# Tuning a helical minibinder against a bacterial peptidase M15C domain

The surface this binder covers, on a bacterial peptidase M15C domain-containing protein, spans a helical region and neighbouring loops. The helices mix hydrophobic side chains with lysines, while the loops carry both nonpolar and acidic residues. The 65-residue minibinder meets this surface with its second and third helices.

Target sequence: MMASRNPEDLTPALQAKYRLFDERMKAAGIPYRLTCTARTVKEQIALYAQGREALSKTNWLRKLAGLLPIKLFENRKKVTWTLASKHIVDLDDGNPNNDKARAFDIAIEKDRRPSWDLKADVNTNDIPDYEEAGRIGESVGLRWGGRFRKPDYVHFELP

Starting binder: NEIVERLMEQLEEKEDSSSDSEEEILALMVRLLLALVDINASEEEIEKAFKKGFRVLSIFRRKNQ

Folding the sequences together gives this model.
Amino acid sequence: MMASRNPEDLTPALQAKYRLFDERMKAAGIPYRLTCTARTVKEQIALYAQGREALSKTNWLRKLAGLLPIKLFENRKKVTWTLASKHIVDLDDGNPNNDKARAFDIAIEKDRRPSWDLKADVNTNDIPDYEEAGRIGESVGLRWGGRFRKPDYVHFELP
Amino acid sequence: NEIVERLMEQLEEKEDSSSDSEEEILALMVRLLLALVDINASEEEIEKAFKKGFRVLSIFRRKNQ
């Protein structure tokens, strides 16, 4: 994923909540990393096309966004469920305060590698790590994507 | 091309709307970009259309802060 992973690309309000989230994740013994903060509109459109459009169209949109092409098997699976993502920054409106993301994504780590195993319980407390991370995010006032009609367990955003 | 022109008009109409959603603007941008690809529009033409859509999105966001 070529999107920003830098917490400085979050709005100041989200940065404050992310710092609390990070503190509580560390206290819970749940290793994780940020995988996405900011995206451009071009990137979001290309990600939305994955799993929805023919491979050639998806890769054309990815080229427009400065992303590497994907292979056919990758294009069989959707990676995002909305076009109106809070990751999107508005880079061309002349207002730098709008160039910050209102959402971040994580990956729980297992053996120092990102893991998307929804049943993993690294800290052995009988709660899956992604569900526990979701509850931590909610405790600091974030909206967790795991509550969405189409769940996005890695995703956290300002309400 | 009539499809491209119609999509451009629909996108421009979104500048004046106060009740539309960001999702609708982005959906129009996707349709427009795909239509331009289908007619073998140049990268310059696609970039121009994208910049227009992005400006509409930016105006919408300012109105709905």
């Amino acid at each position: 994923m070529m999107a920003s992973r830098n917490p400085e690309d979050l709005t100041p309000a989200l940065q404050a909540k992310y710092r609390l989230f990070d503190e509580r994740m560390k206290a819970a013994g749940i290793p994780y990393r940020l995988t996405c903060t900011a995206r451009t509109v071009k990137e979001q459109i290309a990600l939305y096309a994955q799993g929805r459009e023919a491979l050639s169209k998806t890769n054309w949109l990815r080229k427009l966004a400065g992303l590497l092409p994907i292979k056919l098997f990758e294009n069989r699976k959707k990676v995002t469920w909305t076009l109106a993502s809070k990751h999107i920054v508005d880079l061309d409106d002349g207002n730098p305060n709008n160039d910050k993301a209102r959402a971040f994504d994580i990956a729980i780590e297992k053996d120092r590698r990102p893991s998307w195993d929804l049943k993993a319980d690294v800290n052995t407390n009988d709660i899956p790590d992604y569900e526990e991370a979701g509850r931590i995010g909610e405790s600091v006032g974030l909206r967790w994507g795991g509550r969405f009609r189409k769940p996005d367990y890695v995703h956290f955003e300002l309400p | 091309n009539e499809i491209v022109e119609r999509l451009m008009e629909q996108l421009e109409e979104k500048e004046d709307s106060s009740s539309d959603s960001e999702e609708e603007i982005l959906a129009l941008m996707v349709r427009l970009l795909l239509a331009l690809v289908d007619i073998n529009a140049s990268e310059e033409e696609i970039e121009k259309a994208f910049k227009k859509g992005f400006r509409v999105l930016s105006i919408f966001r300012r109105k709905n802060q």

All structures and binding changes here are computed, not measured in the lab. Each mutant is built on the current lead, initially the starting binder. Target residues are labelled as such; all others are the binder's.

## 1. E22D + A27E + E43L + R61L

In helix 2, E22 rests on target A84 and A27 grazes target L83. In helix 3, E43 has no stable partner, and R61 hydrogen-bonds to the backbone of target I88.

Predicted binding is diminished, so the starting binder stays. The mutant cannot be placed reliably, leaving no contacts to show which substitution is responsible.

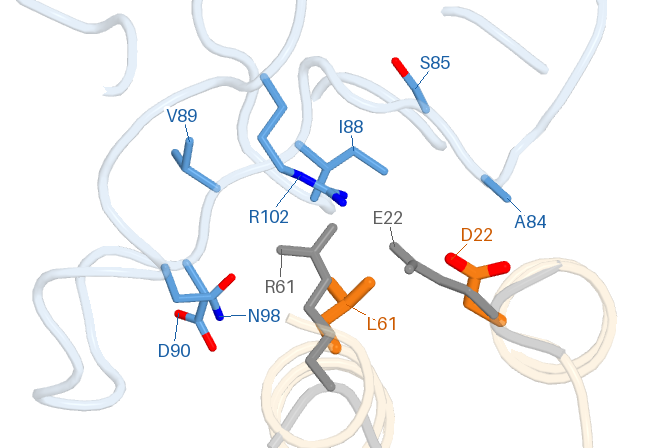
R61L and E22D near target A84, I88 and R102, with old side chains gray, new ones orange and target residues blue. These views use one predicted model apiece and draw its polar contacts as dashes; the text follows the consensus of the predictions, so the two can differ.

## 2. L33I

L33, in helix 2, lies against the hydrophobic target residues I45, L61 and L64.

Modelled binding is on par with that of the current lead, which stays. Isoleucine only brushes target L61, but shifts elsewhere, including a hydrogen bond from S58 to target D93, may compensate.

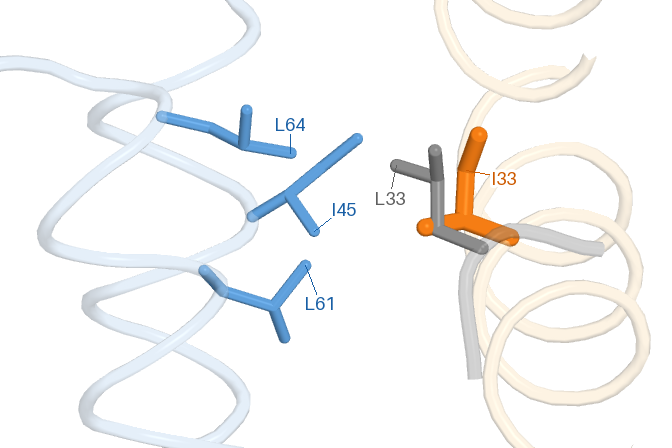
L33I beside target I45, L61 and L64.

## 3. E22Q + L33Q + D38S + R62Q

E22 touches target A84, and L33 sits on the hydrophobic patch. D38 forms a salt bridge with target K57, while R62 hydrogen-bonds to the backbone of target D93.

Per the model, binding moves downward, and the mutant is dropped. No dependable pose emerges. A polar amide on the patch and loss of the salt bridge are both plausible causes.

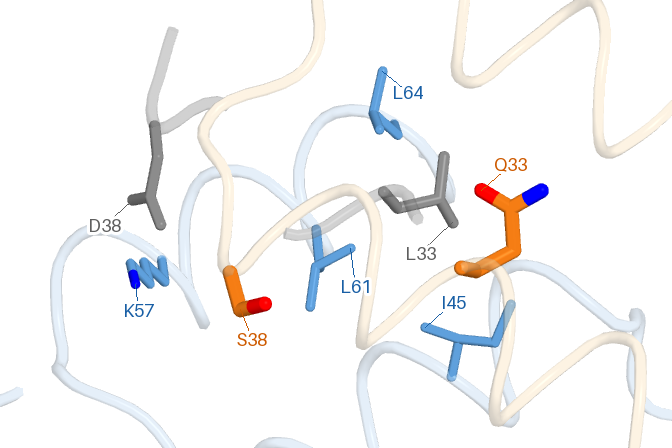
L33Q and D38S with target I45, K57, L61 and L64.

## 4. E23I

E23, in helix 2, hydrogen-bonds to target T82 and the backbone of target L83 and A84.

This mutant shows diminished predicted binding and is discarded. Its placement is uncertain, probably because an isoleucine side chain cannot form the hydrogen bonds that anchor the helix to this loop.

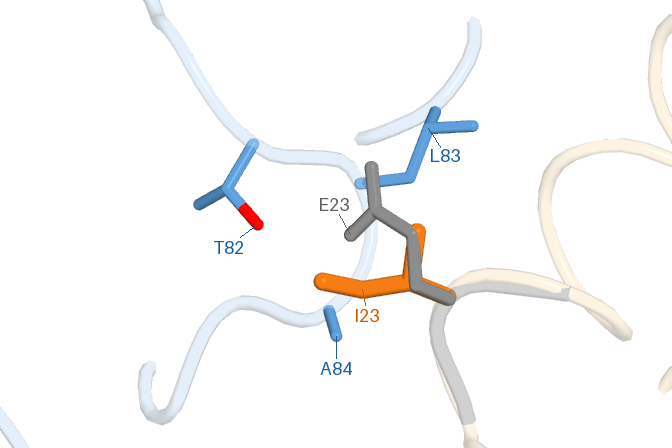
E23I overlaid on the earlier design's pose, by target T82, L83 and A84.

## 5. E22P + L26T + L34M + E43Q

E22 contacts target A84, L26 covers target L83 and A84, and L34 leans on target E53 and K57. E43 has no lasting contact.

Computed binding is worse than that of the current lead, which remains. The pose is unresolved. Proline may disturb helix 2, and threonine offers less hydrophobic surface than leucine.

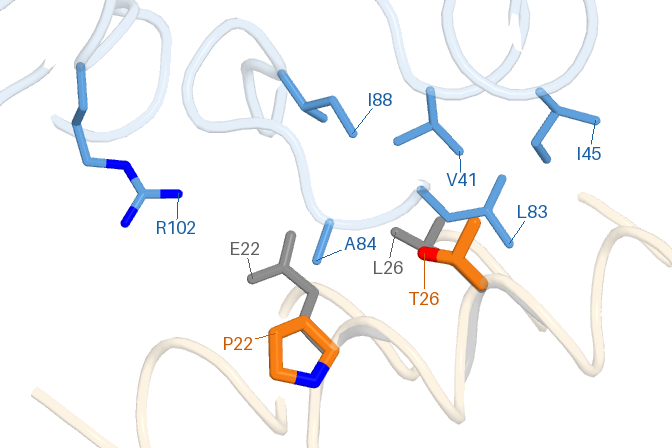
L26T and E22P overlaid on the earlier design's pose, near target L83 and A84.

## 6. V30L

V30, midway along helix 2, touches target I45 and L83.

Per the model, binding moves sharply upward, and this mutant becomes the current lead. L30 keeps target I45 and exchanges target L83 for target Y48. The longer side chain likely fills the space beside that aromatic ring, and leucine also suits helices better than valine.

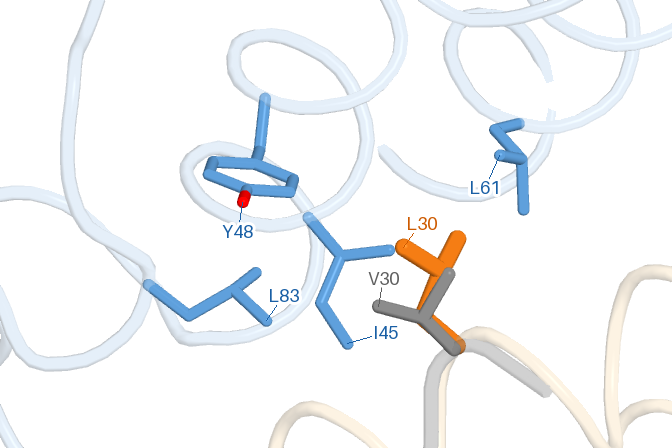
V30L among target I45, Y48, L61 and L83.

## 7. E22D + E23D + F50V + L57M

E22 and E23 meet the loop around target A84. In helix 3, F50 lies over target V41 and K42, and L57 skims target V41.

Predicted binding is greatly diminished, so nothing is kept. With no reliable pose, the cause is conjecture: aspartate may fall short of the loop, and valine may leave a gap where the ring was.

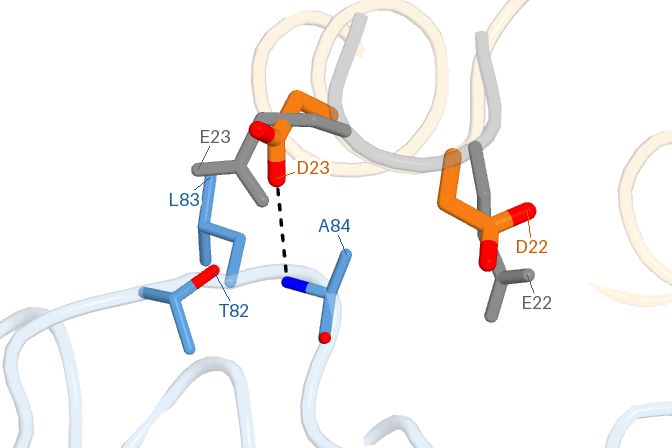
E23D and E22D by target T82, L83 and A84.

## 8. E47D + F50E + R61W + Q65N

In the current lead, E47 pairs with target K42 and R61 with target D90. F50 covers target V41 and K42, and the terminal Q65 grazes target N98.

Modelled binding is far worse than that of the current lead, which stands. No convincing complex forms, perhaps because the salt bridges are disturbed while a charge replaces a hydrophobic ring.

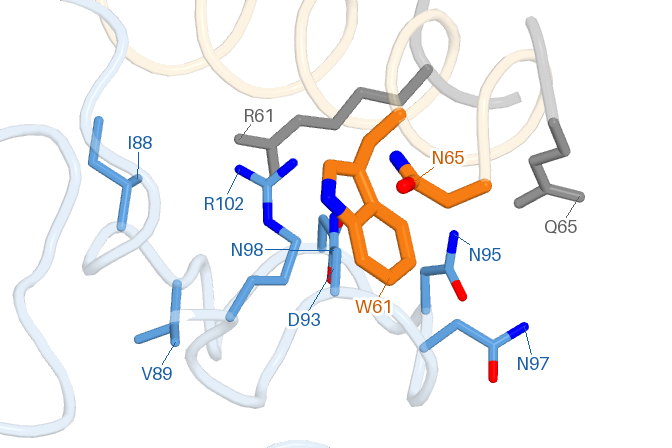
R61W and Q65N near target I88, N98 and R102.

## 9. E43D + F54Y + S58A + R61K

Along helix 3, E43 now pairs with target K63, and F54 touches target V41 and D92. Target D90 takes a hydrogen bond from S58 and a salt bridge from R61.

Computed binding moves neither up nor down, leaving the current lead in place. D43 and A58 lose their polar contacts, but K61 retains the salt bridge and Y54 adds target L91. Gains and losses may cancel.

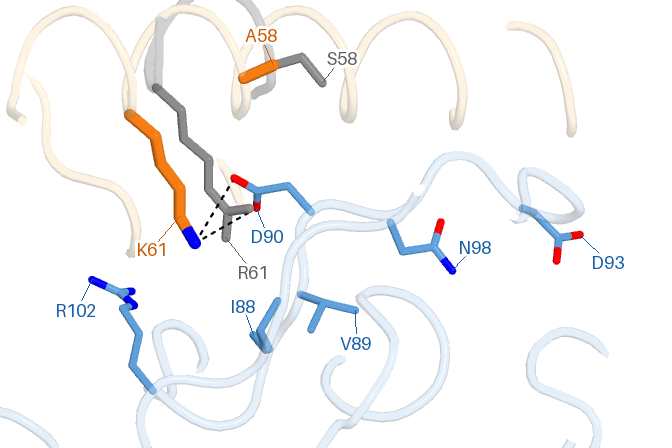
R61K and S58A around target D90, D93 and R102.

## 10. R61E

R61 bridges to target D90, although it also sits near the positive target R102.

Predicted binding is diminished, and arginine stays. E61 simply rests against target L91. The charge reversal removes the salt bridge and probably brings repulsion from this aspartate-rich loop.

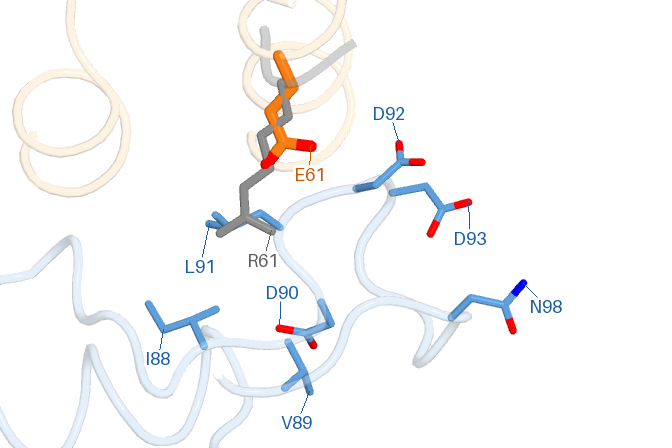
R61E beside target D90, L91, D92 and D93.

## 11. L26F + V37Q + I46V + F50R

L26 meets target L83 and A84, V37 target W60, I46 target W60 and L64, and F50 target V41 and K42.

Expected binding is far worse than that of the current lead, and the mutant is set aside. It has no trustworthy pose. Glutamine and arginine may weaken hydrophobic packing, while phenylalanine could crowd the loop.

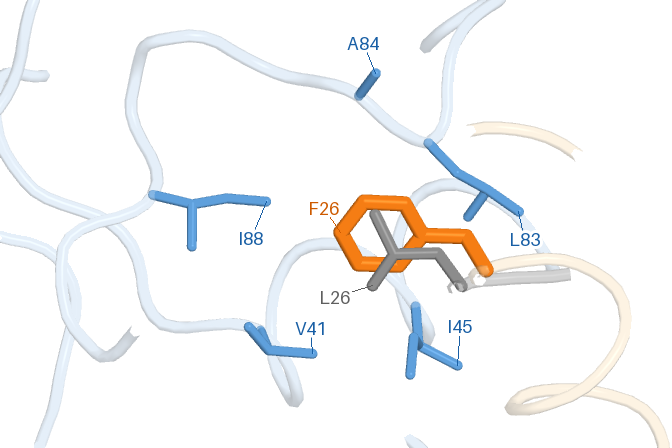
L26F near target V41, I45, L83 and A84.

## 12. E23Q + I46V + S58A + R61K

E23 hydrogen-bonds to the loop at target T82, I46 lies against target W60 and L64, and S58 and R61 engage target D90.

Per the model, binding moves upward, and all four substitutions enter the current lead. Q23 and V46 keep the same partners. A58 shifts to target D93, K61 touches target L91 without a salt bridge, and Q65 gains a hydrogen bond to target N95. These contacts do not clearly explain the gain, and no substitution is isolated.

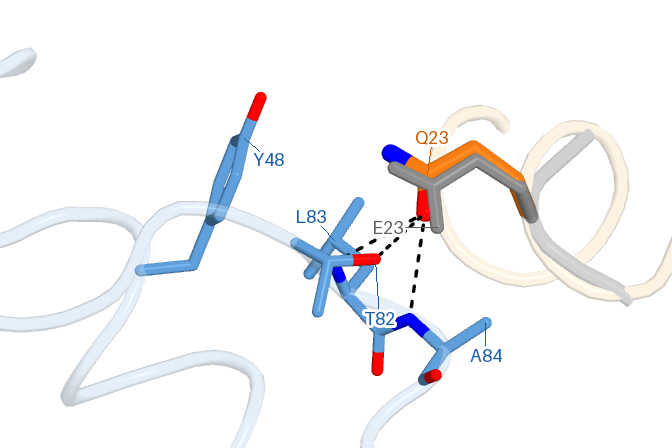
E23Q with target Y48, T82, L83 and A84.

## 13. Q23V + L34Y + D38E + V46M

Q23 holds the loop at target T82, L34 and D38 both meet target K57, and V46 touches target W60 and L64.

This mutant's predicted binding is greatly diminished, and it is dropped. Its pose is undetermined. Valine cannot supply glutamine's hydrogen bonds, echoing E23I, though the larger side chains elsewhere may contribute.

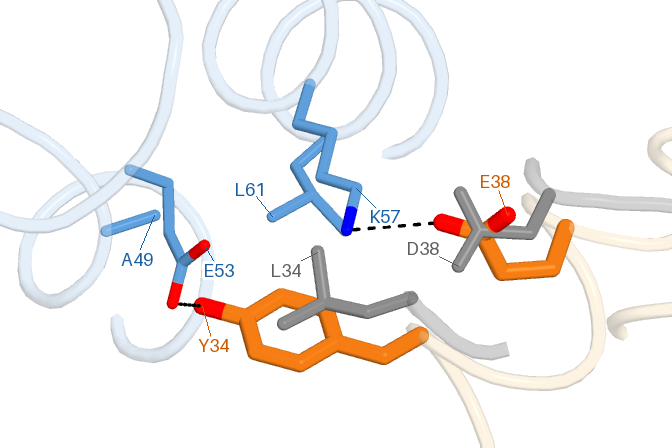
L34Y and D38E near target E53, K57 and L61.

## 14. V37Y

V37, late in helix 2, rests on target W60.

Modelled binding is on par with that of the current lead, so valine stays. Y37 hydrogen-bonds to target S56 and spreads over target K57 and W60. Losses elsewhere, including R62's hydrogen bond to target D93, may offset this.

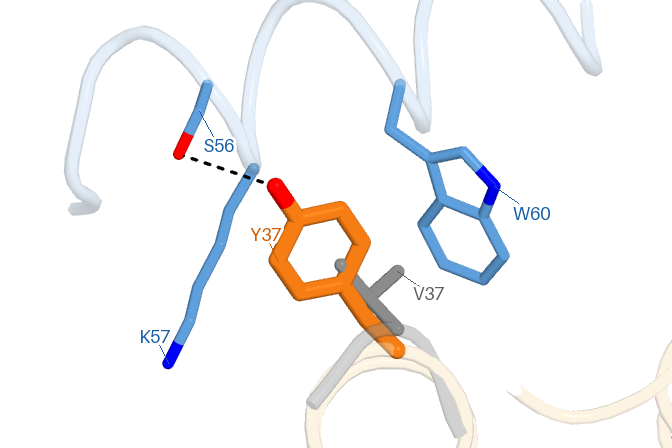
V37Y against target S56, K57 and W60.

## 15. E13D + E22L + V37Y + F54Y

E13, in helix 1, has no stable target partner. E22 touches target A84, V37 target W60, and F54 target V41, D90 and L91.

Computed binding moves upward, making this the current lead. L22 adds target L91, Y37 again reaches target S56, and Y54 hydrogen-bonds to target D90, although E47 loses its salt bridge. Since V37Y alone changes little, as does the earlier mutant containing F54Y, the benefit may come from L22 or from the combination.

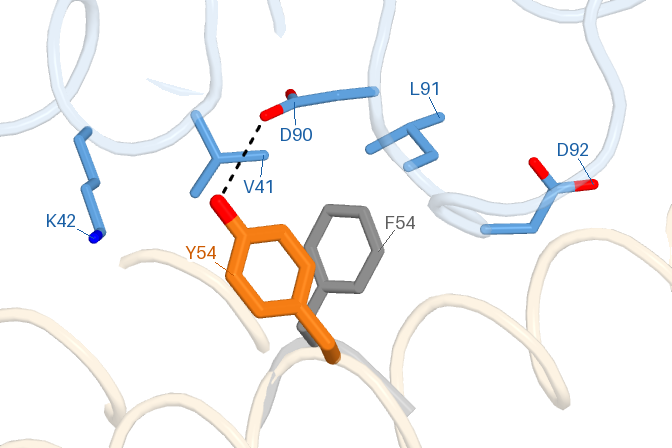
F54Y among target V41, D90, L91 and D92.

## 16. Q23D + L33A + Y37S + A58Y

Q23 bonds to the loop at target T82, and L33 touches target I45, W60 and L61. Y37 spans target S56, K57 and W60, while A58 meets target D92.

Predicted binding is diminished, and the current lead stays. D23 loses the hydrogen bonds, A33 makes only glancing contact, S37 retains just target W60, and Y58 meets target D93. The shortened side chains probably lack the reach to fill this interface.

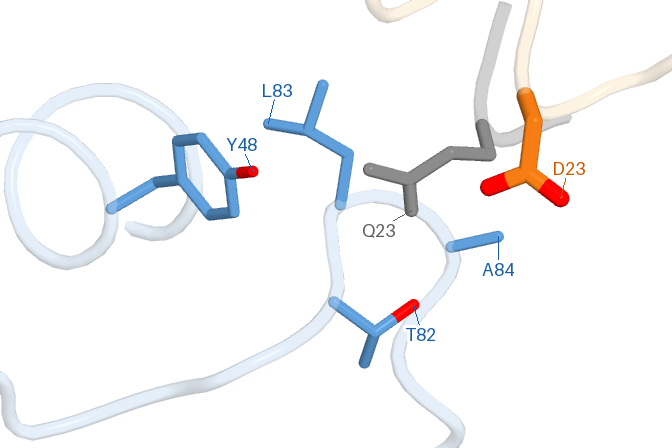
Q23D with target Y48, T82, L83 and A84.

## What this target wants

The best design is mutant 15, predicted to bind far better than the start. It carries E13D + E22L + E23Q + V30L + V37Y + I46V + F54Y + S58A + R61K.

Final binder: NEIVERLMEQLEDKEDSSSDSLQEILALMLRLLLALYDINASEEEVEKAFKKGYRVLAIFKRKNQ

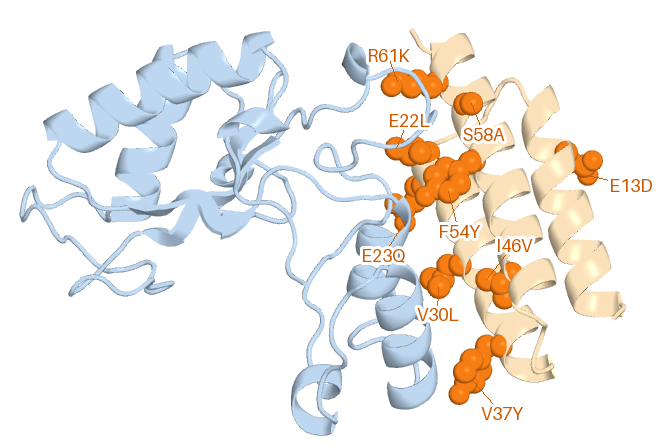
The final complex, with the target pale blue, the binder pale orange and side chains that differ from the start as orange spheres.

The predictions favor a hydrophobic centre against the target's helices. Leucine at binder position 30, touching target I45 and Y48, has the clearest support. Around it sit leucine or isoleucine at 33, valine or tyrosine at 37, valine or isoleucine at 46, and phenylalanine at 50.

At the loops, they favor glutamine or glutamate at 23, long enough to hydrogen-bond to target T82 and the adjacent backbone, and lysine or arginine at 61 near target D90 and D92. Leucines at 22 and 26, an aromatic ring at 54 and D38's salt bridge to target K57 also feature in the best design, but are only tested in combinations.

The predictions argue against hydrophobic or shortened side chains at 23 and a negative charge at 61. More tentatively, they disfavor small or polar replacements at 33, 37 and 50.